Mutational study of a minibinder against a PfkB carbohydrate kinase

The target was a bacterial carbohydrate kinase PfkB domain-containing protein.

Target sequence: MVISDYENGVIHPEIIEACLPVARARGVTVVVDAHGGLARFRGATIFTPNQPEAETELGHSLTGDAGVETGARTLLDRLDAKAILITRGQEGMTLVTRDRPGAFHIAAHTMPAVDPTGAGDTVAATFTLAWLAGADASIAATLANTAASIAVSQAGTIAVTAAELRQTIAARRLPHASTPPPRRP

Starting minibinder sequence: SAAEVAEEVRRFNELADRSLSKPREEISESERAEMLRIVLEVARSGYLEKAIELARVLIEIVKKLQ

Predicted structure:
Amino acid sequence: MVISDYENGVIHPEIIEACLPVARARGVTVVVDAHGGLARFRGATIFTPNQPEAETELGHSLTGDAGVETGARTLLDRLDAKAILITRGQEGMTLVTRDRPGAFHIAAHTMPAVDPTGAGDTVAATFTLAWLAGADASIAATLANTAASIAVSQAGTIAVTAAELRQTIAARRLPHASTPPPRRP
Amino acid sequence: SAAEVAEEVRRFNELADRSLSKPREEISESERAEMLRIVLEVARSGYLEKAIELARVLIEIVKKLQ
Repeated sequence: MVISDYENGVIHPEIIEACLPVARARGVTVVVDAHGGLARFRGATIFTPNQPEAETELGHSLTGDAGVETGARTLLDRLDAKAILITRGQEGMTLVTRDRPGAFHIAAHTMPAVDPTGAGDTVAATFTLAWLAGADASIAATLANTAASIAVSQAGTIAVTAAELRQTIAARRLPHASTPPPRRP
Repeated sequence: SAAEVAEEVRRFNELADRSLSKPREEISESERAEMLRIVLEVARSGYLEKAIELARVLIEIVKKLQ
């Protein structure tokens, strides 16, 4: 399940409180790509904030690889997550995970192109898909970085957004007795 | 369409076979990027289980580079 909160006040706290524990108890992966208030999603599996969003949540600036690593580790603990992937624009990405000390820093593949804002959705979607496929978090982050490079450099040819994958993943919601995958009409 | 997805999957398998038949030093980044594009397109088309299956193959190829 991917939670992307691009609309202010659309997701009610009581709905979040009811859904996350059920998802967690059933072993459902919950990925959060939200613009603020990450504490609302405490207990989700993966958070993919950009650096300004992480700084806002922490209440201070993150400086250099060491600062981002420390901040990401703090978020991991506060949010009770398994992975924090901070996107840093031209500085690349920083990944911390619960199962390993330290951080994995990935340099940006290319300089920003036409629409760097759209790359965040592609990062979240690709990281999630690789995670679901059983990738190590570092491999999942590497693939997400590659996908962001493709989306930014290939305007008008191939574009995959978190919104498109979120729609696909949401159609395969939490396992119940038996929920068949939707077929596209 | 299902036919378009099947064609993308065939293309993925061709790229994967080429990558697996090469020495580690010769595995192309552009071919891995194209395989990733296919995985994401299959997922976007609503074939999530197939996309995950293809992603597993791509992950194994990426592991060989490490």

All structures and outcomes below were predicted by a structural model, so they are plausible but have not been checked by experiment.

1. I59D. Binder I59, in helix 3, rested against target A133, A135 and I139. Against the starting design, which served as the first template, I59D was predicted to make a far poorer binder. The variant could not be placed reliably on the target. The likely cause was the cost of burying a carboxylate among nonpolar side chains that could not replace its hydrogen bonds to water. The template was kept.

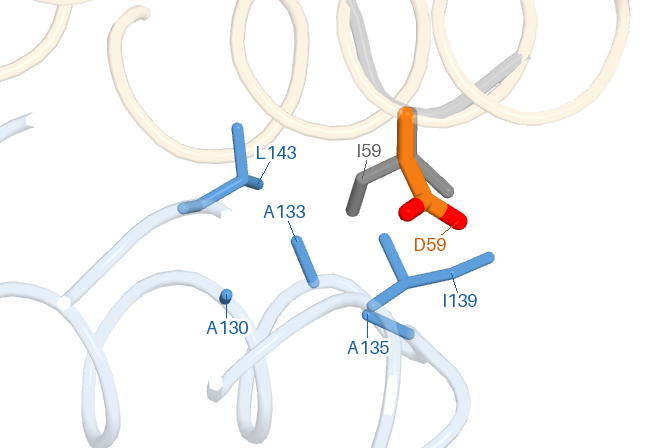
I59D overlaid on the template's pose, with the old side chain in gray, the new one in orange and target A133, A135, I139 and L143 in blue. Each close-up shows one of several predicted models, with close polar atoms joined by dashes; the discussion ignores those that don't recur across predictions.

2. E7R+R32K. Neither E7, in binder helix 1, nor R32, in helix 2, had a steady contact with the target. The pair was flagged for a possible loss of predicted affinity. R7 still made no lasting contact, and K32 only grazed target T146. These contacts did not explain the loss, and the effects of the two mutations could not be separated. Neither was carried forward.

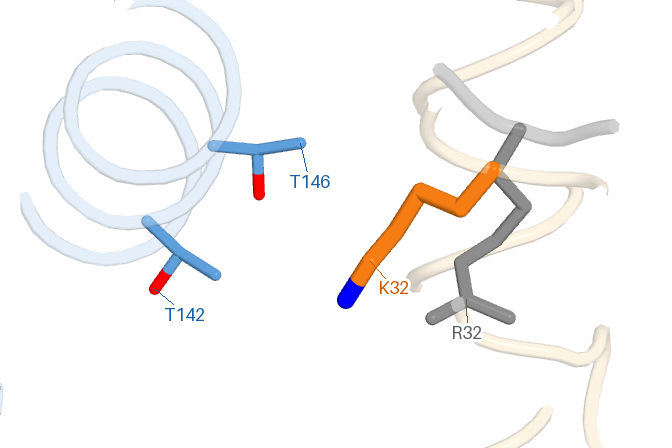
R32K, shown with target T142 and T146.

3. I59V. This mutation shortened the binder isoleucine that lay against target A133, A135 and I139. The modelled interface was plausibly about as stable as before. V59 kept close contact only with A135, while Q66, at the binder's C-terminus, settled against target I139. Valine preserved the nonpolar character of the site, and the new contact may have offset those it gave up. The template was unchanged.

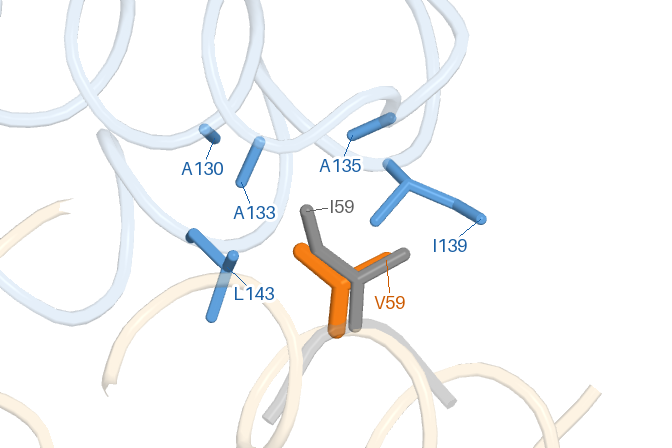
I59V among target A130, A133, A135, I139 and L143.

4. R37S. Binder R37, in helix 2, had no consistent partner on the target. The variant's interaction was predicted to keep roughly the strength of the template's. The binder shifted, and S37 brushed target T161. Losing a long, charged side chain with so little effect suggested that the arginine had contributed little to the interface. The mutation was not retained.

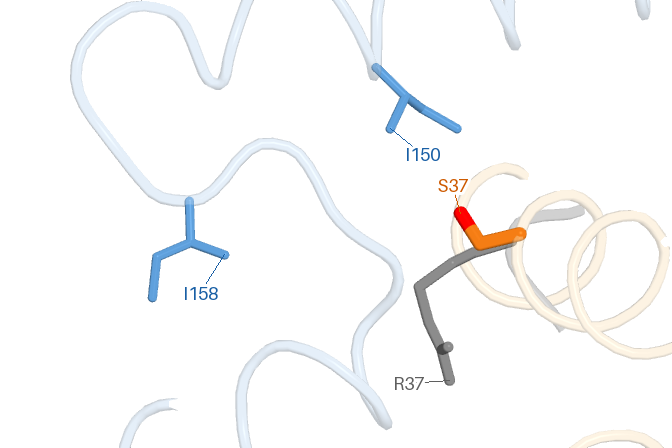
R37S, shown with target I150 and I158.

5. S45Y+R56Y. S45, in binder helix 2, lightly touched target R184, and R56, in helix 3, leaned on target A133. Compared with the template, the double mutant was predicted to bind far more poorly. No dependable binding position emerged, so its contacts could not be read. One or both aromatic rings may have been too bulky to fit, although the loss of the arginine could also have mattered. Both mutations were dropped.

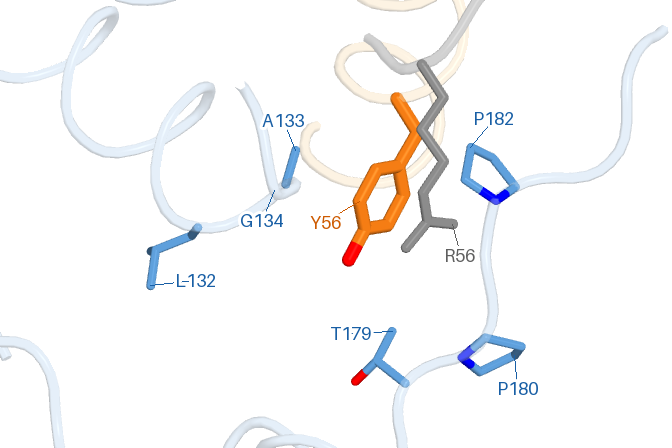
R56Y, shown with target L132, A133, G134, P180 and P182.

6. A33G. The methyl group of binder A33, in helix 2, sat against I150 in a target loop. A33G was flagged as probably neutral for predicted affinity. The binder moved, and G33 kept only a faint contact with I150. Glycine removes the side chain and tends to weaken helices, so its tolerance here suggested that this contact was a minor one. The template stayed as it was.

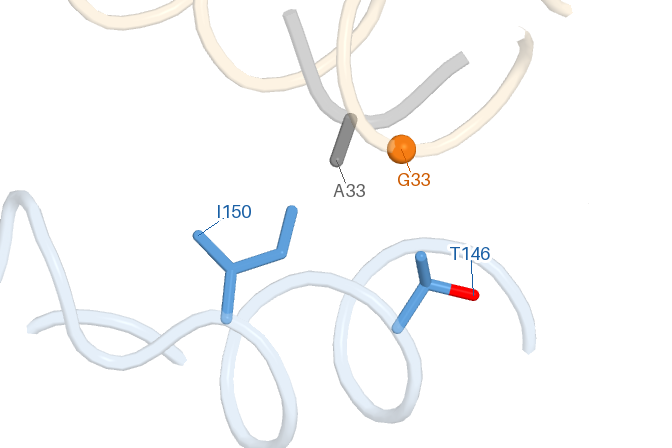
A33G beside target T146 and I150.

7. I59A. The binder isoleucine facing target A133, A135 and I139 was cut back to a methyl group. The resulting interface was predicted to be more stable. A59 only skimmed target A135, I139 and L143, but the binder repositioned, bringing its A43 against target L129, its R44 against V160 and its L48 against T168. The gain probably came from this new seating, which a smaller side chain may have allowed. On that reading, valine had not freed enough room, and aspartate had brought a charge that the patch could not accept. The I59A variant became the template.

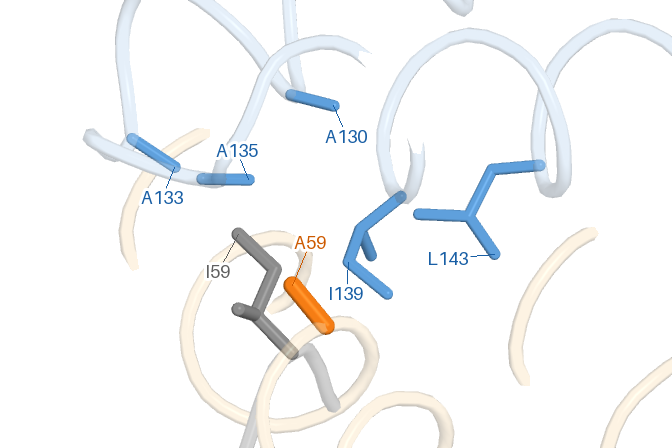
I59A among target A130, A133, A135, I139 and L143.

8. A43N+R44A. In binder helix 2, A43 lay against target L129 and R44 against target V160. The variant's computed interaction gained strength over the template's. N43 stayed on L129, and A44 made glancing contact with target Q154 and G156. The binder shifted again: its E29 formed a hydrogen bond to target H109, its L40 moved from target V160 to V152, and its L48 left target T168 and I169. Removing the long arginine may have let helix 2 settle into a better position, but neither mutation was tested alone. Both were carried into the new template.

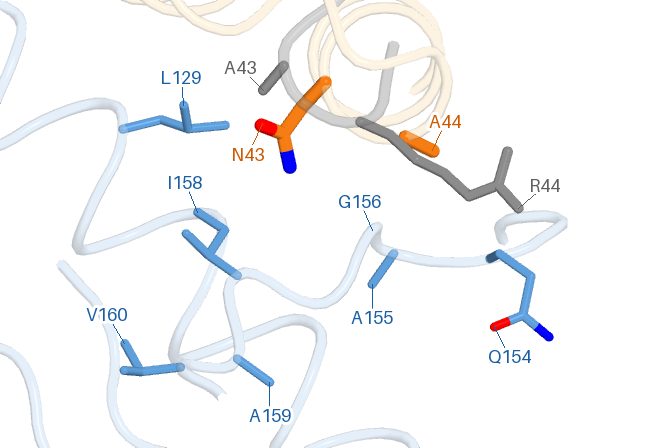
A43N+R44A, shown with target L129, Q154, G156 and V160.

9. I52L. Binder I52, in helix 3, nestled against target L132 and A133. Relative to the template, I52L was predicted to give a poorer binder. L52 kept those partners and also reached target L129, but binder A55 lost its contact with L129 and binder L40 lost target V152. Leucine has the same size as isoleucine and branches one carbon farther out, so the change in shape probably disturbed the packing around it. The template kept I52.

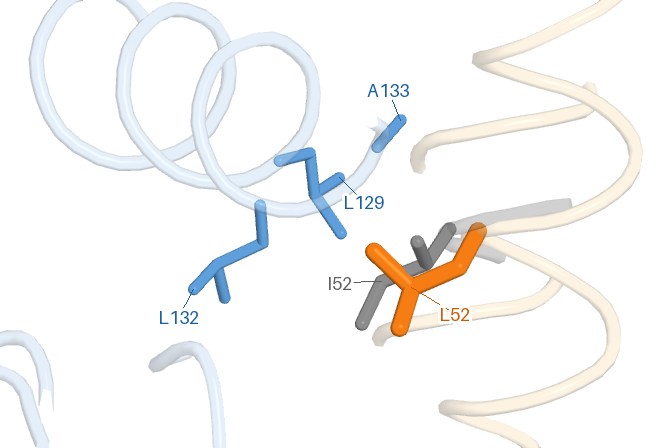
I52L beside target L129, L132 and A133.

10. L40S+R56K. Binder L40, in helix 2, pressed on target V152, while R56, in helix 3, now only brushed target A133. This pair was flagged for a large loss of predicted affinity. The model found no convincing arrangement for the complex. Replacing a hydrophobic interface leucine with a small polar serine seemed the likelier cause, since lysine preserved the charge at a marginal contact. However, neither mutation was isolated, and R56 had also been replaced in variant 5. The template was retained.

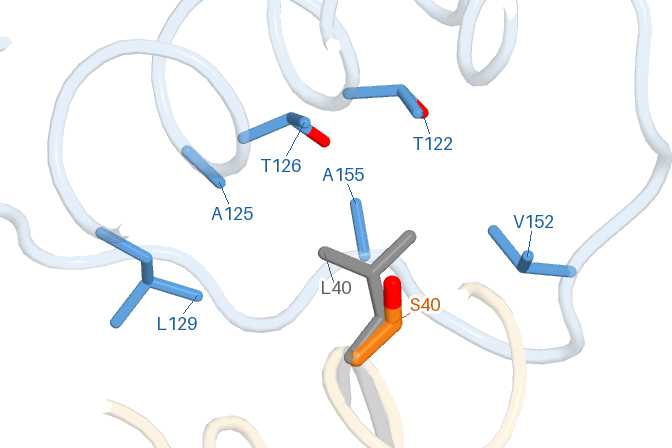
L40S overlaid on the template's pose, with target T122, A125, T126, L129 and V152.

11. L36V+N43L. In binder helix 2, L36 was nested among target T126, T146, A147 and I150, and N43 lay against target L129. The interface after these mutations was expected to be far less stable. The variant had no well-defined position on the target. Valine, being shorter and less suited to a helix, may have failed to fill the space that L36 had occupied. Leucine at 43 looked chemically compatible with L129, but its part in the loss could not be excluded. Neither mutation was kept.

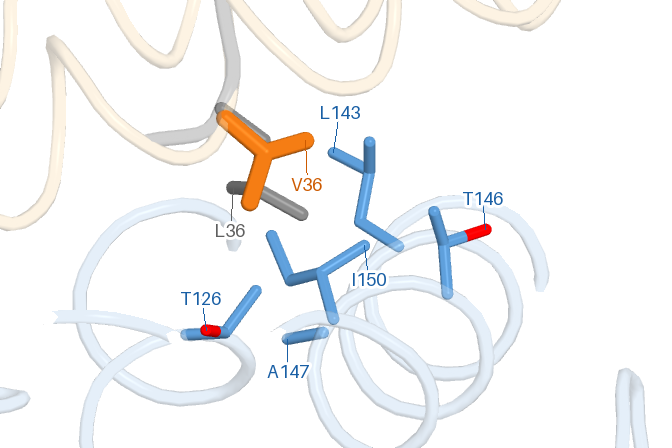
L36V overlaid on the template's pose, with target T126, L143, T146, A147 and I150.

12. A33E. In the current template, binder A33 made only slight contact with target I150. The A33E variant was computed to interact about as strongly as the template. E33 lay more fully against I150, presumably through its methylene groups, with the carboxylate free to remain in water. Together with the glycine result, this suggested a position on the rim of the interface, where side-chain size and charge mattered little. The template kept alanine.

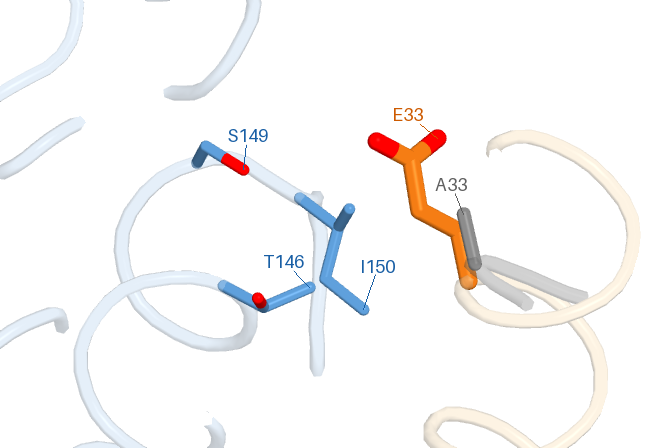
A33E beside target T146, S149 and I150.

13. A51D. Binder A51, in helix 3, was just within reach of target L129. Against the template, A51D was predicted to leave a much weaker binder. No trustworthy complex was obtained. As at position 59, aspartate probably brought a charge too close to a hydrophobic surface, and it may also have disturbed the binder's own helices. A light contact evidently did not mean that the position was free to vary. The mutation was discarded.

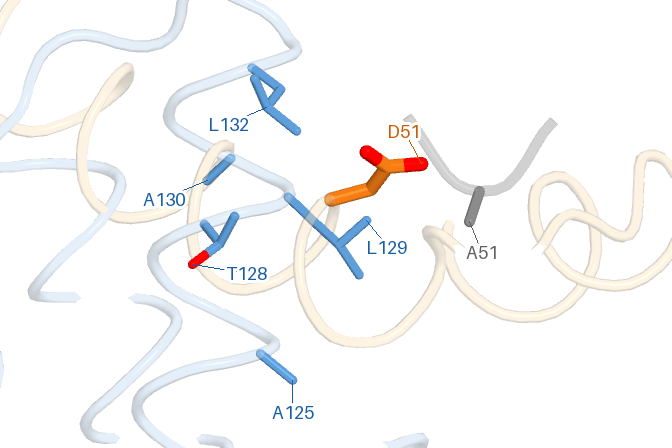
A51D overlaid on the template's pose, with target A125, T128, L129 and L132.

14. V39H+Q66F. Binder V39, in helix 2, grazed target L129, and the terminal Q66 lightly touched target I139. The flag on this pair was a steep fall in predicted affinity. The binder's placement became too uncertain to assign contacts. A larger, more polar histidine near L129 was a plausible cause, since a chain end usually has more freedom to accommodate a ring. Without single mutants, that remained an inference. The template was unchanged.

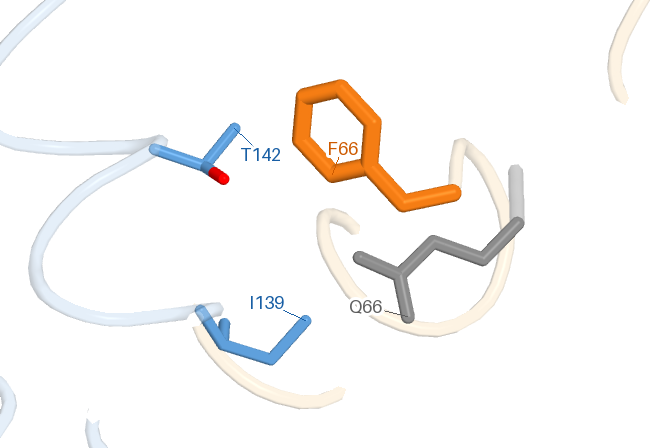
Q66F overlaid on the template's pose, with target I139 and T142.

15. I52Y. The binder isoleucine resting on target L132 and A133 was exchanged for an aromatic residue. The modelled interface came out much less stable than the template's. The variant could not be docked with any certainty. Tyrosine's broad ring and polar hydroxyl probably did not suit the site. Along with the milder loss for leucine, this pointed to a close steric fit around isoleucine, which stayed in the template.

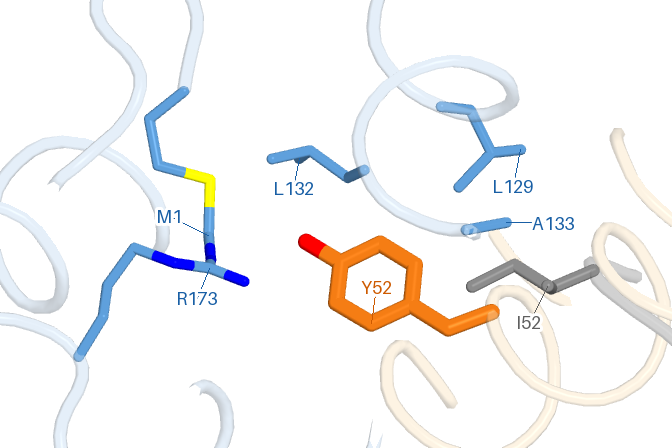
I52Y, shown with target M1, L129, L132, A133 and R173.

16. A55M. Binder A55, in helix 3, sat against target L129. The variant's interaction was predicted to be stronger than the template's. M55 kept L129 and extended to target A130 and A133, although binder L40 lost its contact with target V152. The small target alanines probably left a hollow that a flexible, nonpolar methionine could fill, burying more surface without a clash. A55M was carried forward.

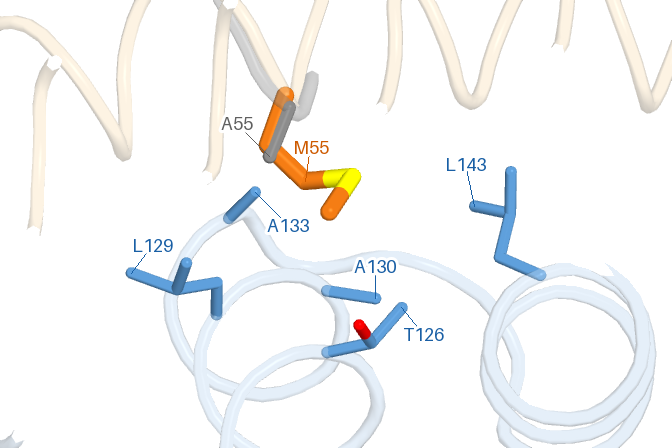
A55M among target T126, L129, A130, A133 and L143.

The best design overall was variant 16, which carried A43N+R44A+A55M+I59A. It was predicted to bind far better than the starting design, and its interface was modelled with confidence.

Final sequence: SAAEVAEEVRRFNELADRSLSKPREEISESERAEMLRIVLEVNASGYLEKAIELMRVLAEIVKKLQ

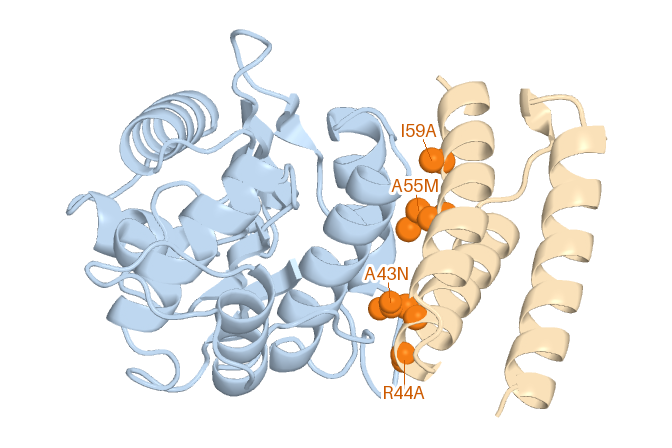
The whole final complex, with the target in pale blue, the binder in pale orange and the side chains that differ from the start as orange spheres.

For this target, the predictions favored a mostly aliphatic face formed by binder helices 2 and 3. On helix 2, L36 sat among target T126, T146, A147 and I150, while L40 met T126 and N43 met L129. Leucine appeared worth keeping at 36 and 40, and asparagine at 43 was favored together with alanine at 44, though all of that evidence came from paired mutations. On helix 3, the preferred residues were isoleucine at 52 against target L132 and A133, a long, flexible methionine at 55 across L129, A130 and A133, and a small alanine at 59. Binder L58, V62 and the terminal Q66 completed the interface over target I139 and L143.

The predictions disfavored aspartate at binder positions 51 and 59, and a differently branched or aromatic side chain at 52. They also disfavored the pairs that shortened L36 or L40 or introduced rings (S45Y+R56Y and V39H+Q66F). Positions 33 and 37 tolerated the substitutions tried. Within the nonpolar face, the favored size depended on the site: more bulk at 55, but less just one helical turn away at 59.